# Side-chain substitutions in a minibinder for YhbY

The target was the bacterial ribosome assembly RNA-binding protein YhbY.

Target sequence: MLKGSQRKFLRGLAHDLKPLVQVGKGGVSATVLDTVDRALEAHELIKVQIMAERDERPEMVAQIESGARCECAGTIGKMAILFRQKSDPEKRKISLPS

Starting binder: MIDKILKEAKKYFPDEKNISIIFDVFEEETEDGKTETIVEVYAFDNKTGKKAKIAKAPDEELKQ

In silico complex, binder last:
């Protein structure tokens, strides 16, 4: 589980990212989860735009966290910043602060 | 699958760094009366705001 300092660090790294995935109508499907999973495996840190109403977004973020086994470092409007570190330390691209 | 989707998207928008992939999900009734989850996939160009449909298929077929 990410610490507050680590979440802040990740939000800073993600500031200039464009969303790779946009979750449109109908919400989170198996295809969306598989796409997010593979994107995280390639990049560790991605930005996803959730095209749902404000009150629906937290549940959709939780669905993505559970289904793609990742952690949200924060949200800004419709954007969710998602992180999953590779288990092999030698292959990690992002070094988290202590 | 994301690699295949991006390869298809680049046919419409060559600058990969500006591409997003939109997933729209809905249900359709099959001829058998069953309900099937359908996913429409769009390439979206963040620079111009244009989008192009690049796929429409049942969710289970795209998951692979």
């Amino acid at each position: 589980m990410l610490k507050g300092s680590q979440r802040k660090f990740l939000r800073g790294l993600a500031h200039d990212l464009k969303p790779l995935v946009q979750v449109g109508k109908g919400g989170v499907s198996a295809t969306v989860l598989d796409t997010v999973d593979r994107a995280l495996e390639a990049h560790e840190l991605i930005k996803v735009q959730i095209m749902a109403e404000r009150d629906e977004r937290p549940e959709m973020v939780a669905q993505i966290e559970s289904g793609a086994r990742c952690e949200c470092a924060g949200t800004i409007g419709k954007m969710a910043i998602l992180f999953r570190q590779k288990s092999d330390p030698e292959k990690r691209k992002i070094s988290l602060p202590s | 699958m994301i690699d295949k989707i991006l390869k298809e998207a680049k046919k419409y928008f060559p600058d990969e760094k500006n591409i997003s992939i939109i997933f729209d999900v809905f249900e359709e009734e099959t001829e058998d009366g069953k309900t099937e989850t359908i996913v429409e996939v769009y390439a979206f160009d963040n620079k111009t705001g244009k989008k192009a449909k690049i796929a429409k298929a049942p969710d289970e077929e795209l998951k692979q």

All structures and outcomes here were computed rather than measured, with each substitution's effect inferred from a predicted interface.

## Round 1: D24L/V39A

The D24L/V39A variant, set against the starting design, was predicted to bind far more weakly. On the binder's first strand, Asp24 had touched target Lys25 and hydrogen-bonded to its backbone, which a leucine side chain cannot do. Binder Val39, on the second strand, had only grazed target Ser29 and Thr31. The variant could not be placed reliably.

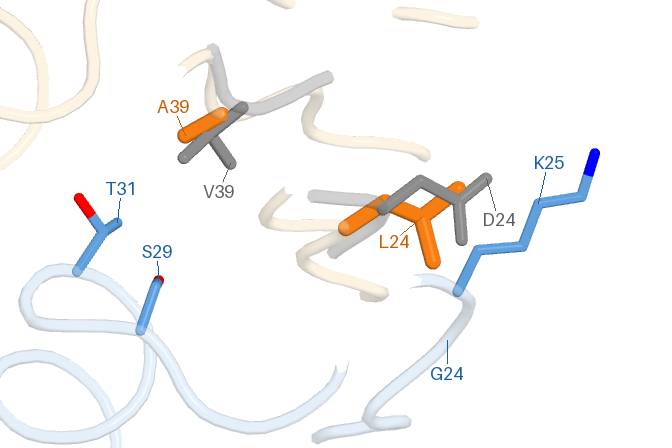
D24L/V39A overlaid on the earlier pose near target Lys25, Ser29 and Thr31, with old side chains gray, new ones orange and target residues blue. These views use one predicted model apiece and draw its polar contacts as dashes; the text goes by what most predictions agree on, which may be fewer bonds.

## Round 2: K17R/F23Y

Predicted affinity for K17R/F23Y was essentially unaltered, and the starting design stayed. Binder Tyr23 kept phenylalanine's packing against target Val21, Thr31, Val32 and Thr35, and its hydroxyl added a hydrogen bond to Thr35 without evident benefit. Binder loop residue 17 only brushed target Lys18, before and after.

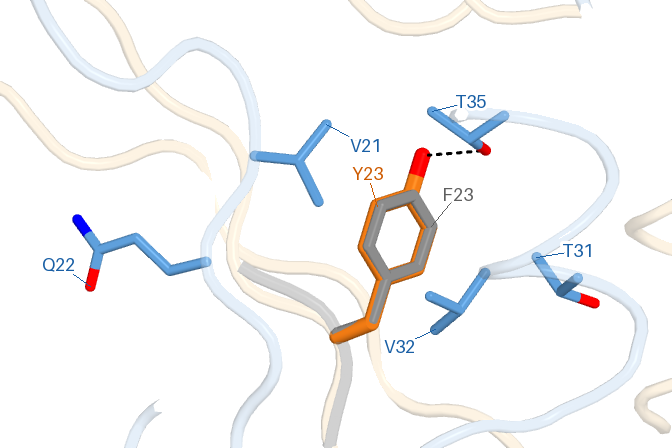
F23Y beside target Val21, Thr31, Val32 and Thr35.

## Round 3: I22K/D24F

With I22K/D24F, binding was expected to fall sharply. Lysine put a charge where binder Ile22 had rested on target Gln22, and phenylalanine removed the carboxylate near target Lys25. No dependable pose emerged to show which mattered more.

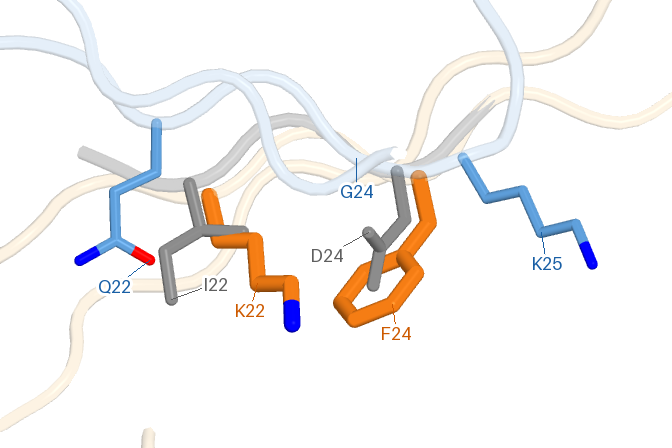
I22K/D24F near target Gln22, Gly24 and Lys25.

## Round 4: I21M/I22Q

The I21M/I22Q variant was predicted to lose affinity. Binder Met21 kept the backbone hydrogen bonds to target Leu20 and Gln22, while the binder's new Gln22 touched target Gln22 and Met51. Binder Phe44 and Asn46 also gained contacts, so the contacts did not explain the loss. Removing two β-branched residues, which favor strands, may have contributed.

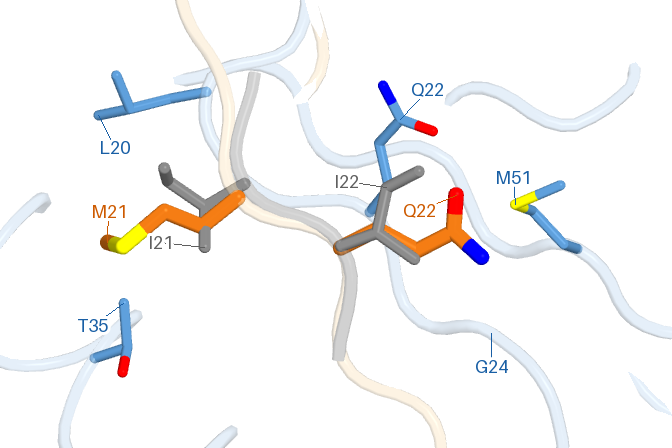
I21M/I22Q with target Leu20, Gln22 and Met51.

## Round 5: L62I/Q64E

L62I/Q64E was flagged as probably looser than the starting design in the prediction. In the binder's second helix, Ile62 still touched target Thr31, but nearby Asp59 stopped packing on target Ala30. The binder's terminal Glu64 lost the backbone hydrogen bond that Gln64 had made to target Arg38, and formed no salt bridge instead.

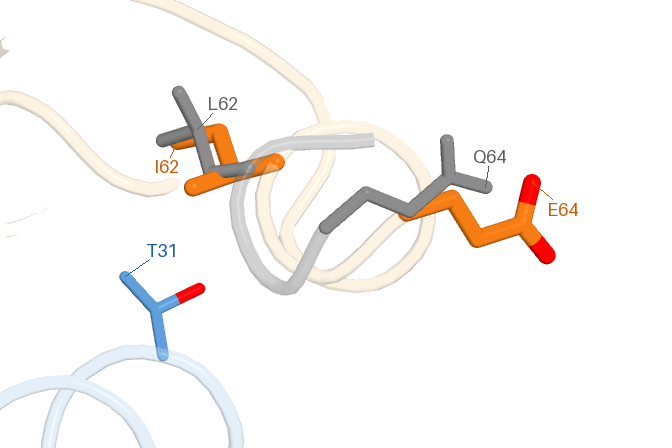
L62I/Q64E shown with target Thr31.

## Round 6: I22M/F23Y

I22M/F23Y left the binder about equally good in the model and was not adopted. Binder Met22 lay against target Gln22 as isoleucine had, and binder Tyr23 again hydrogen-bonded to target Thr35. Binder Phe44 and Asn46 also reached target Gln22. Position 22 apparently tolerated an unbranched hydrophobic side chain.

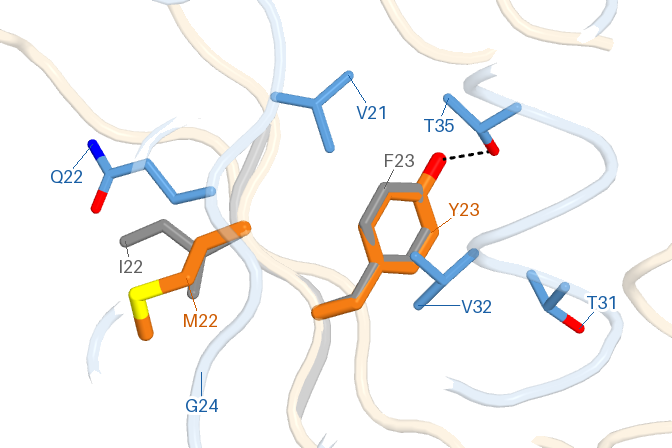
I22M/F23Y with target Val21, Gln22, Val32 and Thr35.

## Round 7: D59L/K63I

Compared with the starting design, D59L/K63I was a far weaker predicted binder. Binder Asp59 had hydrogen-bonded to target Ser29 and Thr31 and to the backbone of Ala30 and Thr31, while binder Lys63 rested on Ala30. Aspartate suits the exposed backbone amides at the start of a helix, and leucine cannot cap them. That loss plausibly mattered most, although the variant had no trustworthy pose.

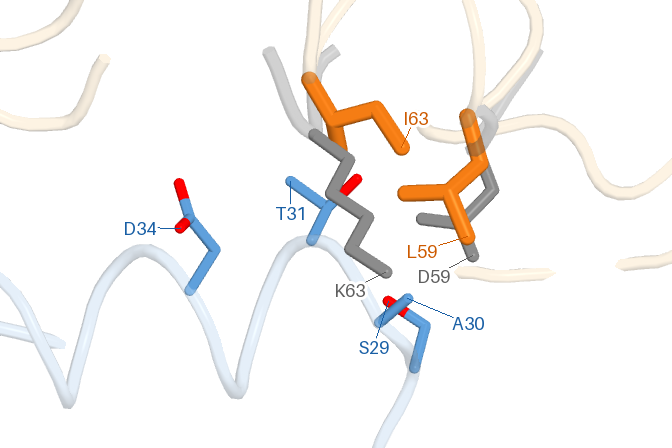
D59L/K63I overlaid on the earlier pose near target Ser29, Ala30 and Thr31.

## Round 8: D24Q/V39Q

Predicted affinity for D24Q/V39Q was severely compromised. Glutamine lengthened and neutralized binder residue 24 beside target Lys25, and replaced the small hydrophobic binder Val39 with a polar side chain. The pose was unresolved, as with the earlier Asp24 replacements, though each had included a second substitution.

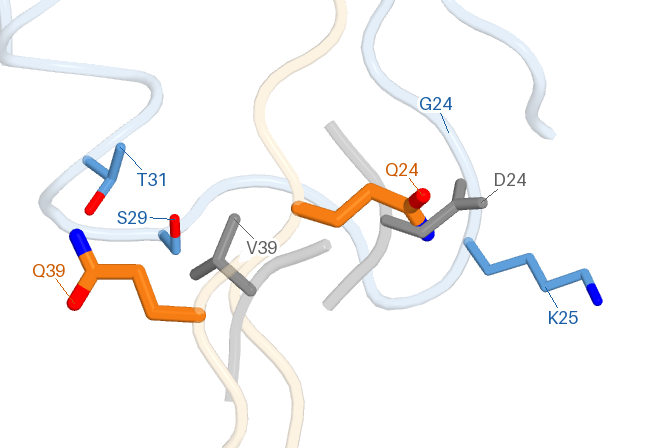
D24Q/V39Q overlaid on the earlier pose near target Lys25, Ser29 and Thr31.

## Round 9: F23M/V25I

Binding of F23M/V25I was expected to decrease. Binder Met23 kept the strand's backbone hydrogen bonds but no longer reached target Val21. Binder Ile25 added target Val32 to valine's contacts with Gly26 and Ser29, while neighboring Asp24 stopped packing on target Lys25. Either methionine's flexibility or isoleucine's extra bulk could have been responsible.

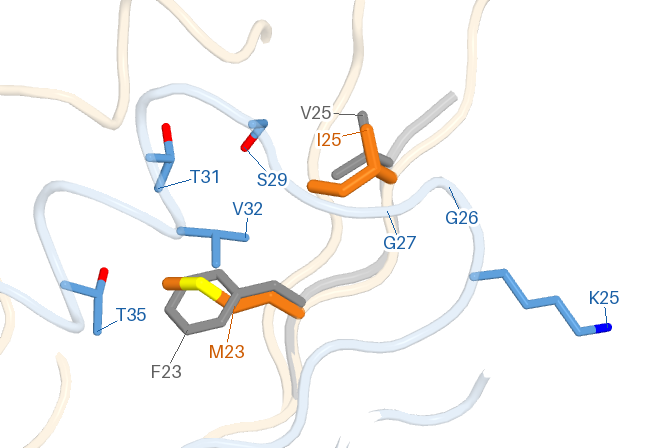
F23M/V25I with target Lys25, Gly26, Ser29, Val32 and Thr35.

## Round 10: I2V/S20T

The I2V/S20T variant was predicted to gain affinity and became the best design so far. Binder Thr20 kept serine's hydrogen bond to the backbone of target Pro19 and packed on Pro19 and Val21 instead of Gln22. Its added methyl and preference for strands may have helped. In the binder's first helix, Val2 lost isoleucine's contact with target Thr35, while loop residue Asn46 met target Lys18.

Binder Phe23 lost its backbone bond to target Gly24, and binder Asp24 let go of target Lys25, so those contacts appeared dispensable.

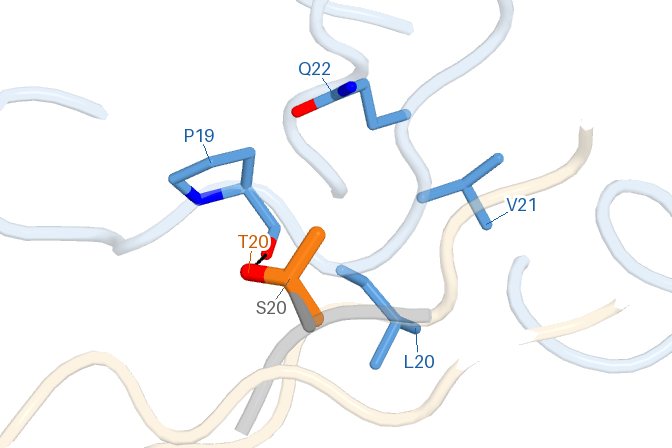
S20T with target Pro19, Leu20, Val21 and Gln22.

## Round 11: I19L/K63S

I19L/K63S was flagged as probably tighter in the model than the best design so far, and was carried forward. Binder Leu19 only skimmed target Pro19 and Leu20, as isoleucine had. Binder Ser63 still touched target Ala30, suggesting that lysine's length and charge were unnecessary. Binder Glu16 gained a hydrogen bond to target His43 and binder Thr20 left target Val21, but nothing clearly explained the gain.

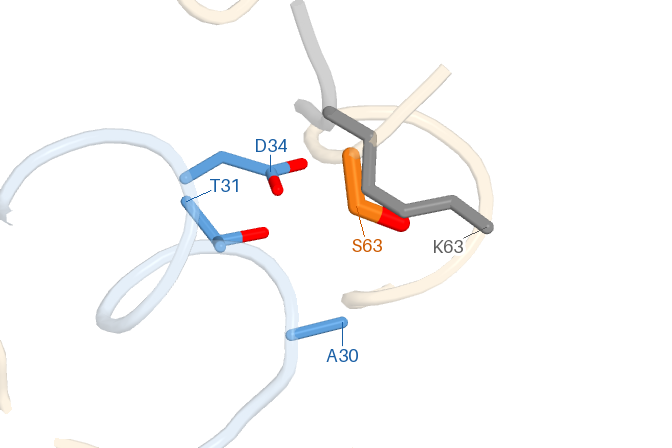
K63S beside target Ala30, Thr31 and Asp34.

## Round 12: V25P/N46E

V25P/N46E left the binder far weaker in the prediction. Binder Val25 had packed on target Gly26 and Ser29, and binder Asn46 on target Lys18. Proline restricts the backbone and lacks an amide hydrogen, so it may have distorted the strand. Without a credible pose, glutamate's part remained unknown.

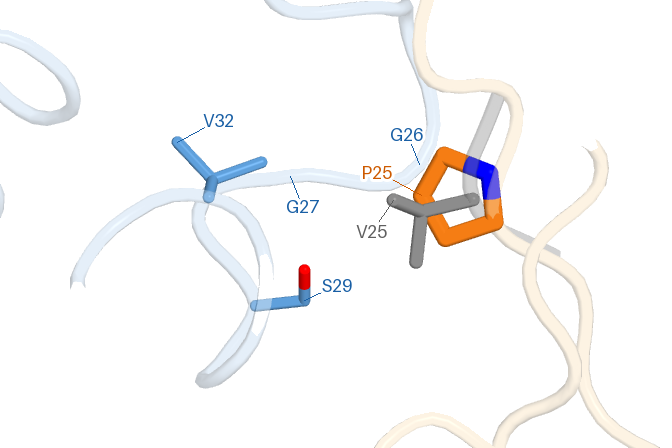
V25P near target Gly26, Gly27, Ser29 and Val32.

## Round 13: V2I/K34E

Set against the best design so far, V2I/K34E was a weaker predicted binder. Binder Val2, by then resting on target Asp34, gave way to an isoleucine that touched target Arg38 instead. Binder residue 34, on the second strand, had no lasting target contact with either charge. The result was consistent with a preference for valine at position 2, though the charge reversal could also have mattered.

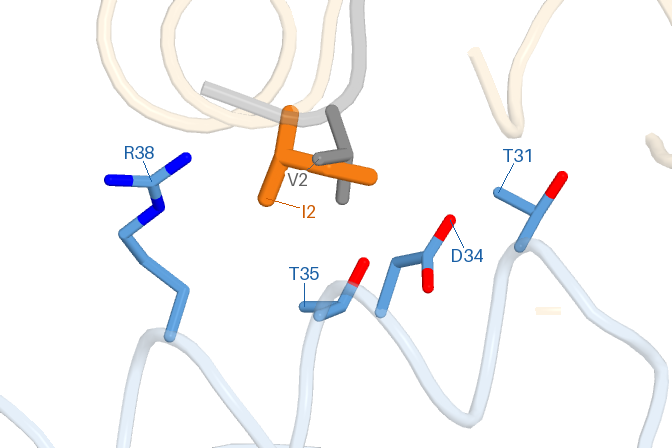
V2I with target Asp34, Thr35 and Arg38.

## Round 14: I21F/N46F

Predicted affinity for I21F/N46F was greatly compromised. Binder Phe21 preserved the backbone pairing with target Leu20 and Gln22, and binder Phe46 covered target Pro19 as well as Lys18. Other hydrogen bonds formed along the strand, but binder Glu16, Thr20 and Asp59 lost contacts with target His43, Pro19 and Ser29, respectively. The bulky rings may have shifted the binder's seating.

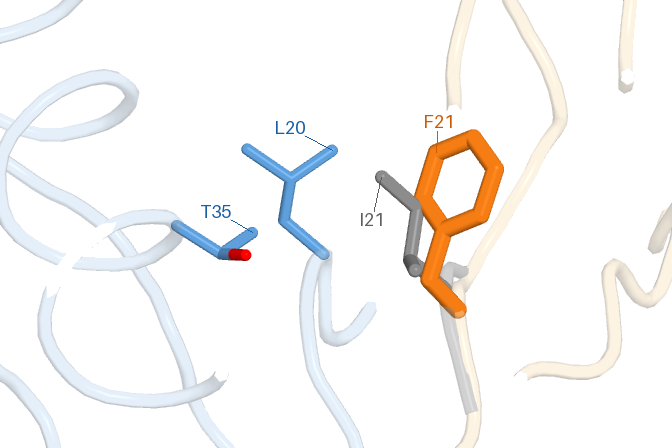
I21F with target Leu20 and Thr35.

## Round 15: F23M/V25I

On the updated design, F23M/V25I was again expected to reduce binding. Binder Met23 once more lost target Val21, and binder Ile25 kept valine's packing on target Gly26 and Ser29. Backbone hydrogen bonds to target Gly24 and Lys25 returned, but evidently did not compensate.

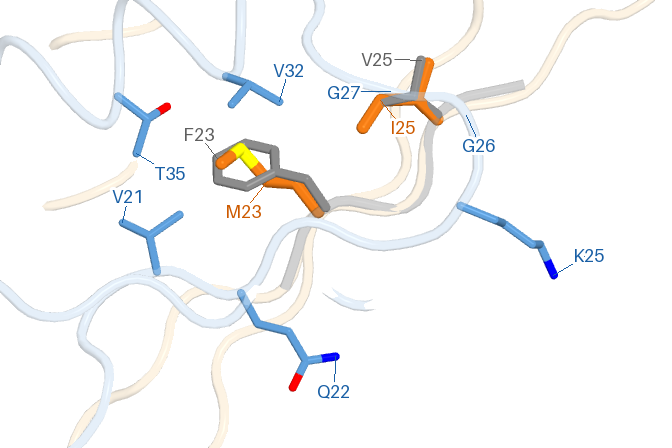
F23M/V25I with target Val21, Lys25, Gly26, Val32 and Thr35.

## Round 16: K11R/F23L

The K11R/F23L variant was predicted to gain affinity and replaced the best design so far. Binder Leu23 packed on target Val32 and Thr35, gave up Val21 and Thr31, and restored the backbone bond to Gly24. Losing Val21 was therefore unlikely to explain the methionine results alone, and leucine's compact shape may simply have fitted better.

Binder Thr20 regained target Val21, while binder Glu16 left target His43. Residue 11, in the binder's first helix, had no lasting target contact before or after, though an indirect effect remained possible.

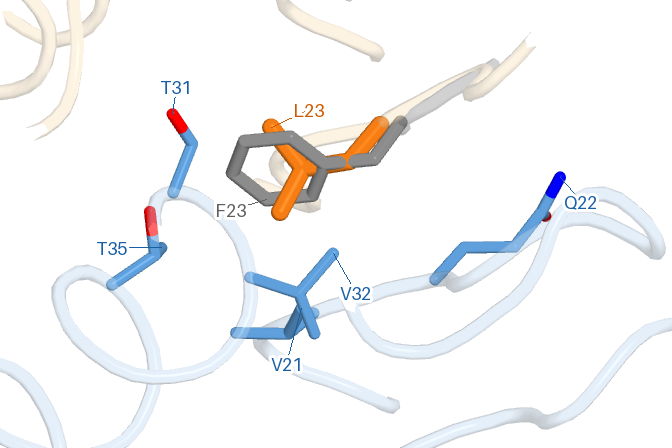
F23L with target Val21, Gln22, Thr31, Val32 and Thr35.

## Round 17: I22F/N46D

I22F/N46D was flagged as probably far looser in the model than the best design so far. Binder Phe22 reached target Gly24 as well as Gln22, and binder Asp46 formed a salt bridge with target Lys18. However, binder Thr20 came off target Pro19 and binder Val25 off target Gly26. The ring may have disturbed both ends of the strand, though every Asn46 replacement had also accompanied a large predicted loss.

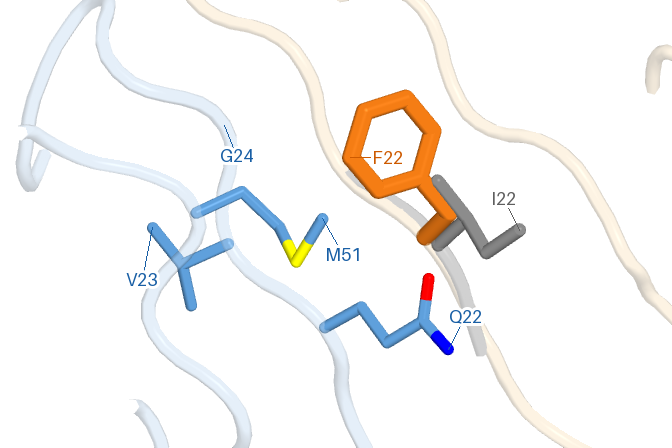
I22F with target Gln22, Val23, Gly24 and Met51.

## The final design

The best design came from round 16 and carried I2V/K11R/I19L/S20T/F23L/K63S. It had a confidently modelled interface and was predicted to bind far better than the starting design.

Final binder: MVDKILKEAKRYFPDEKNLTIILDVFEEETEDGKTETIVEVYAFDNKTGKKAKIAKAPDEELSQ

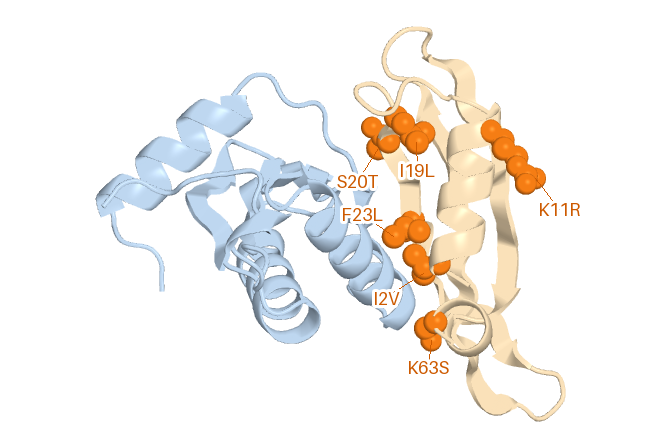
The final complex, with the target pale blue, the binder pale orange and side chains that differ from the start as orange spheres.

## What the predictions favored against YhbY

Substitutions came in pairs, so these preferences were inferences. The predictions favored a binder strand pairing through Ile21 and Leu23 with the backbone of target Leu20, Gln22 and Gly24. Along it, they favored threonine at 20 against target Pro19 and Val21, isoleucine or methionine at 22 on target Gln22, leucine at 23 against target Val32 and Thr35, and valine at 25 by target Gly26 and Ser29.

At the target helix, they favored binder Asp59 capping target Ser29 to Thr31, with binder Val39 and Leu62 on Thr31 and a small Ser63 on Ala30. Farther along, binder Val2 packed on target Asp34, Thr35 and Arg38, and binder Asp3 formed a salt bridge with Arg38.

The predictions disfavored variants that replaced binder Asp24, Asn46 or Asp59, or that carried phenylalanine at 21 or 22, lysine or glutamine at 22, methionine at 23 with isoleucine at 25, or proline at 25. Overall, they favored compact side chains on a well-seated strand over added bulk or extra polar contacts.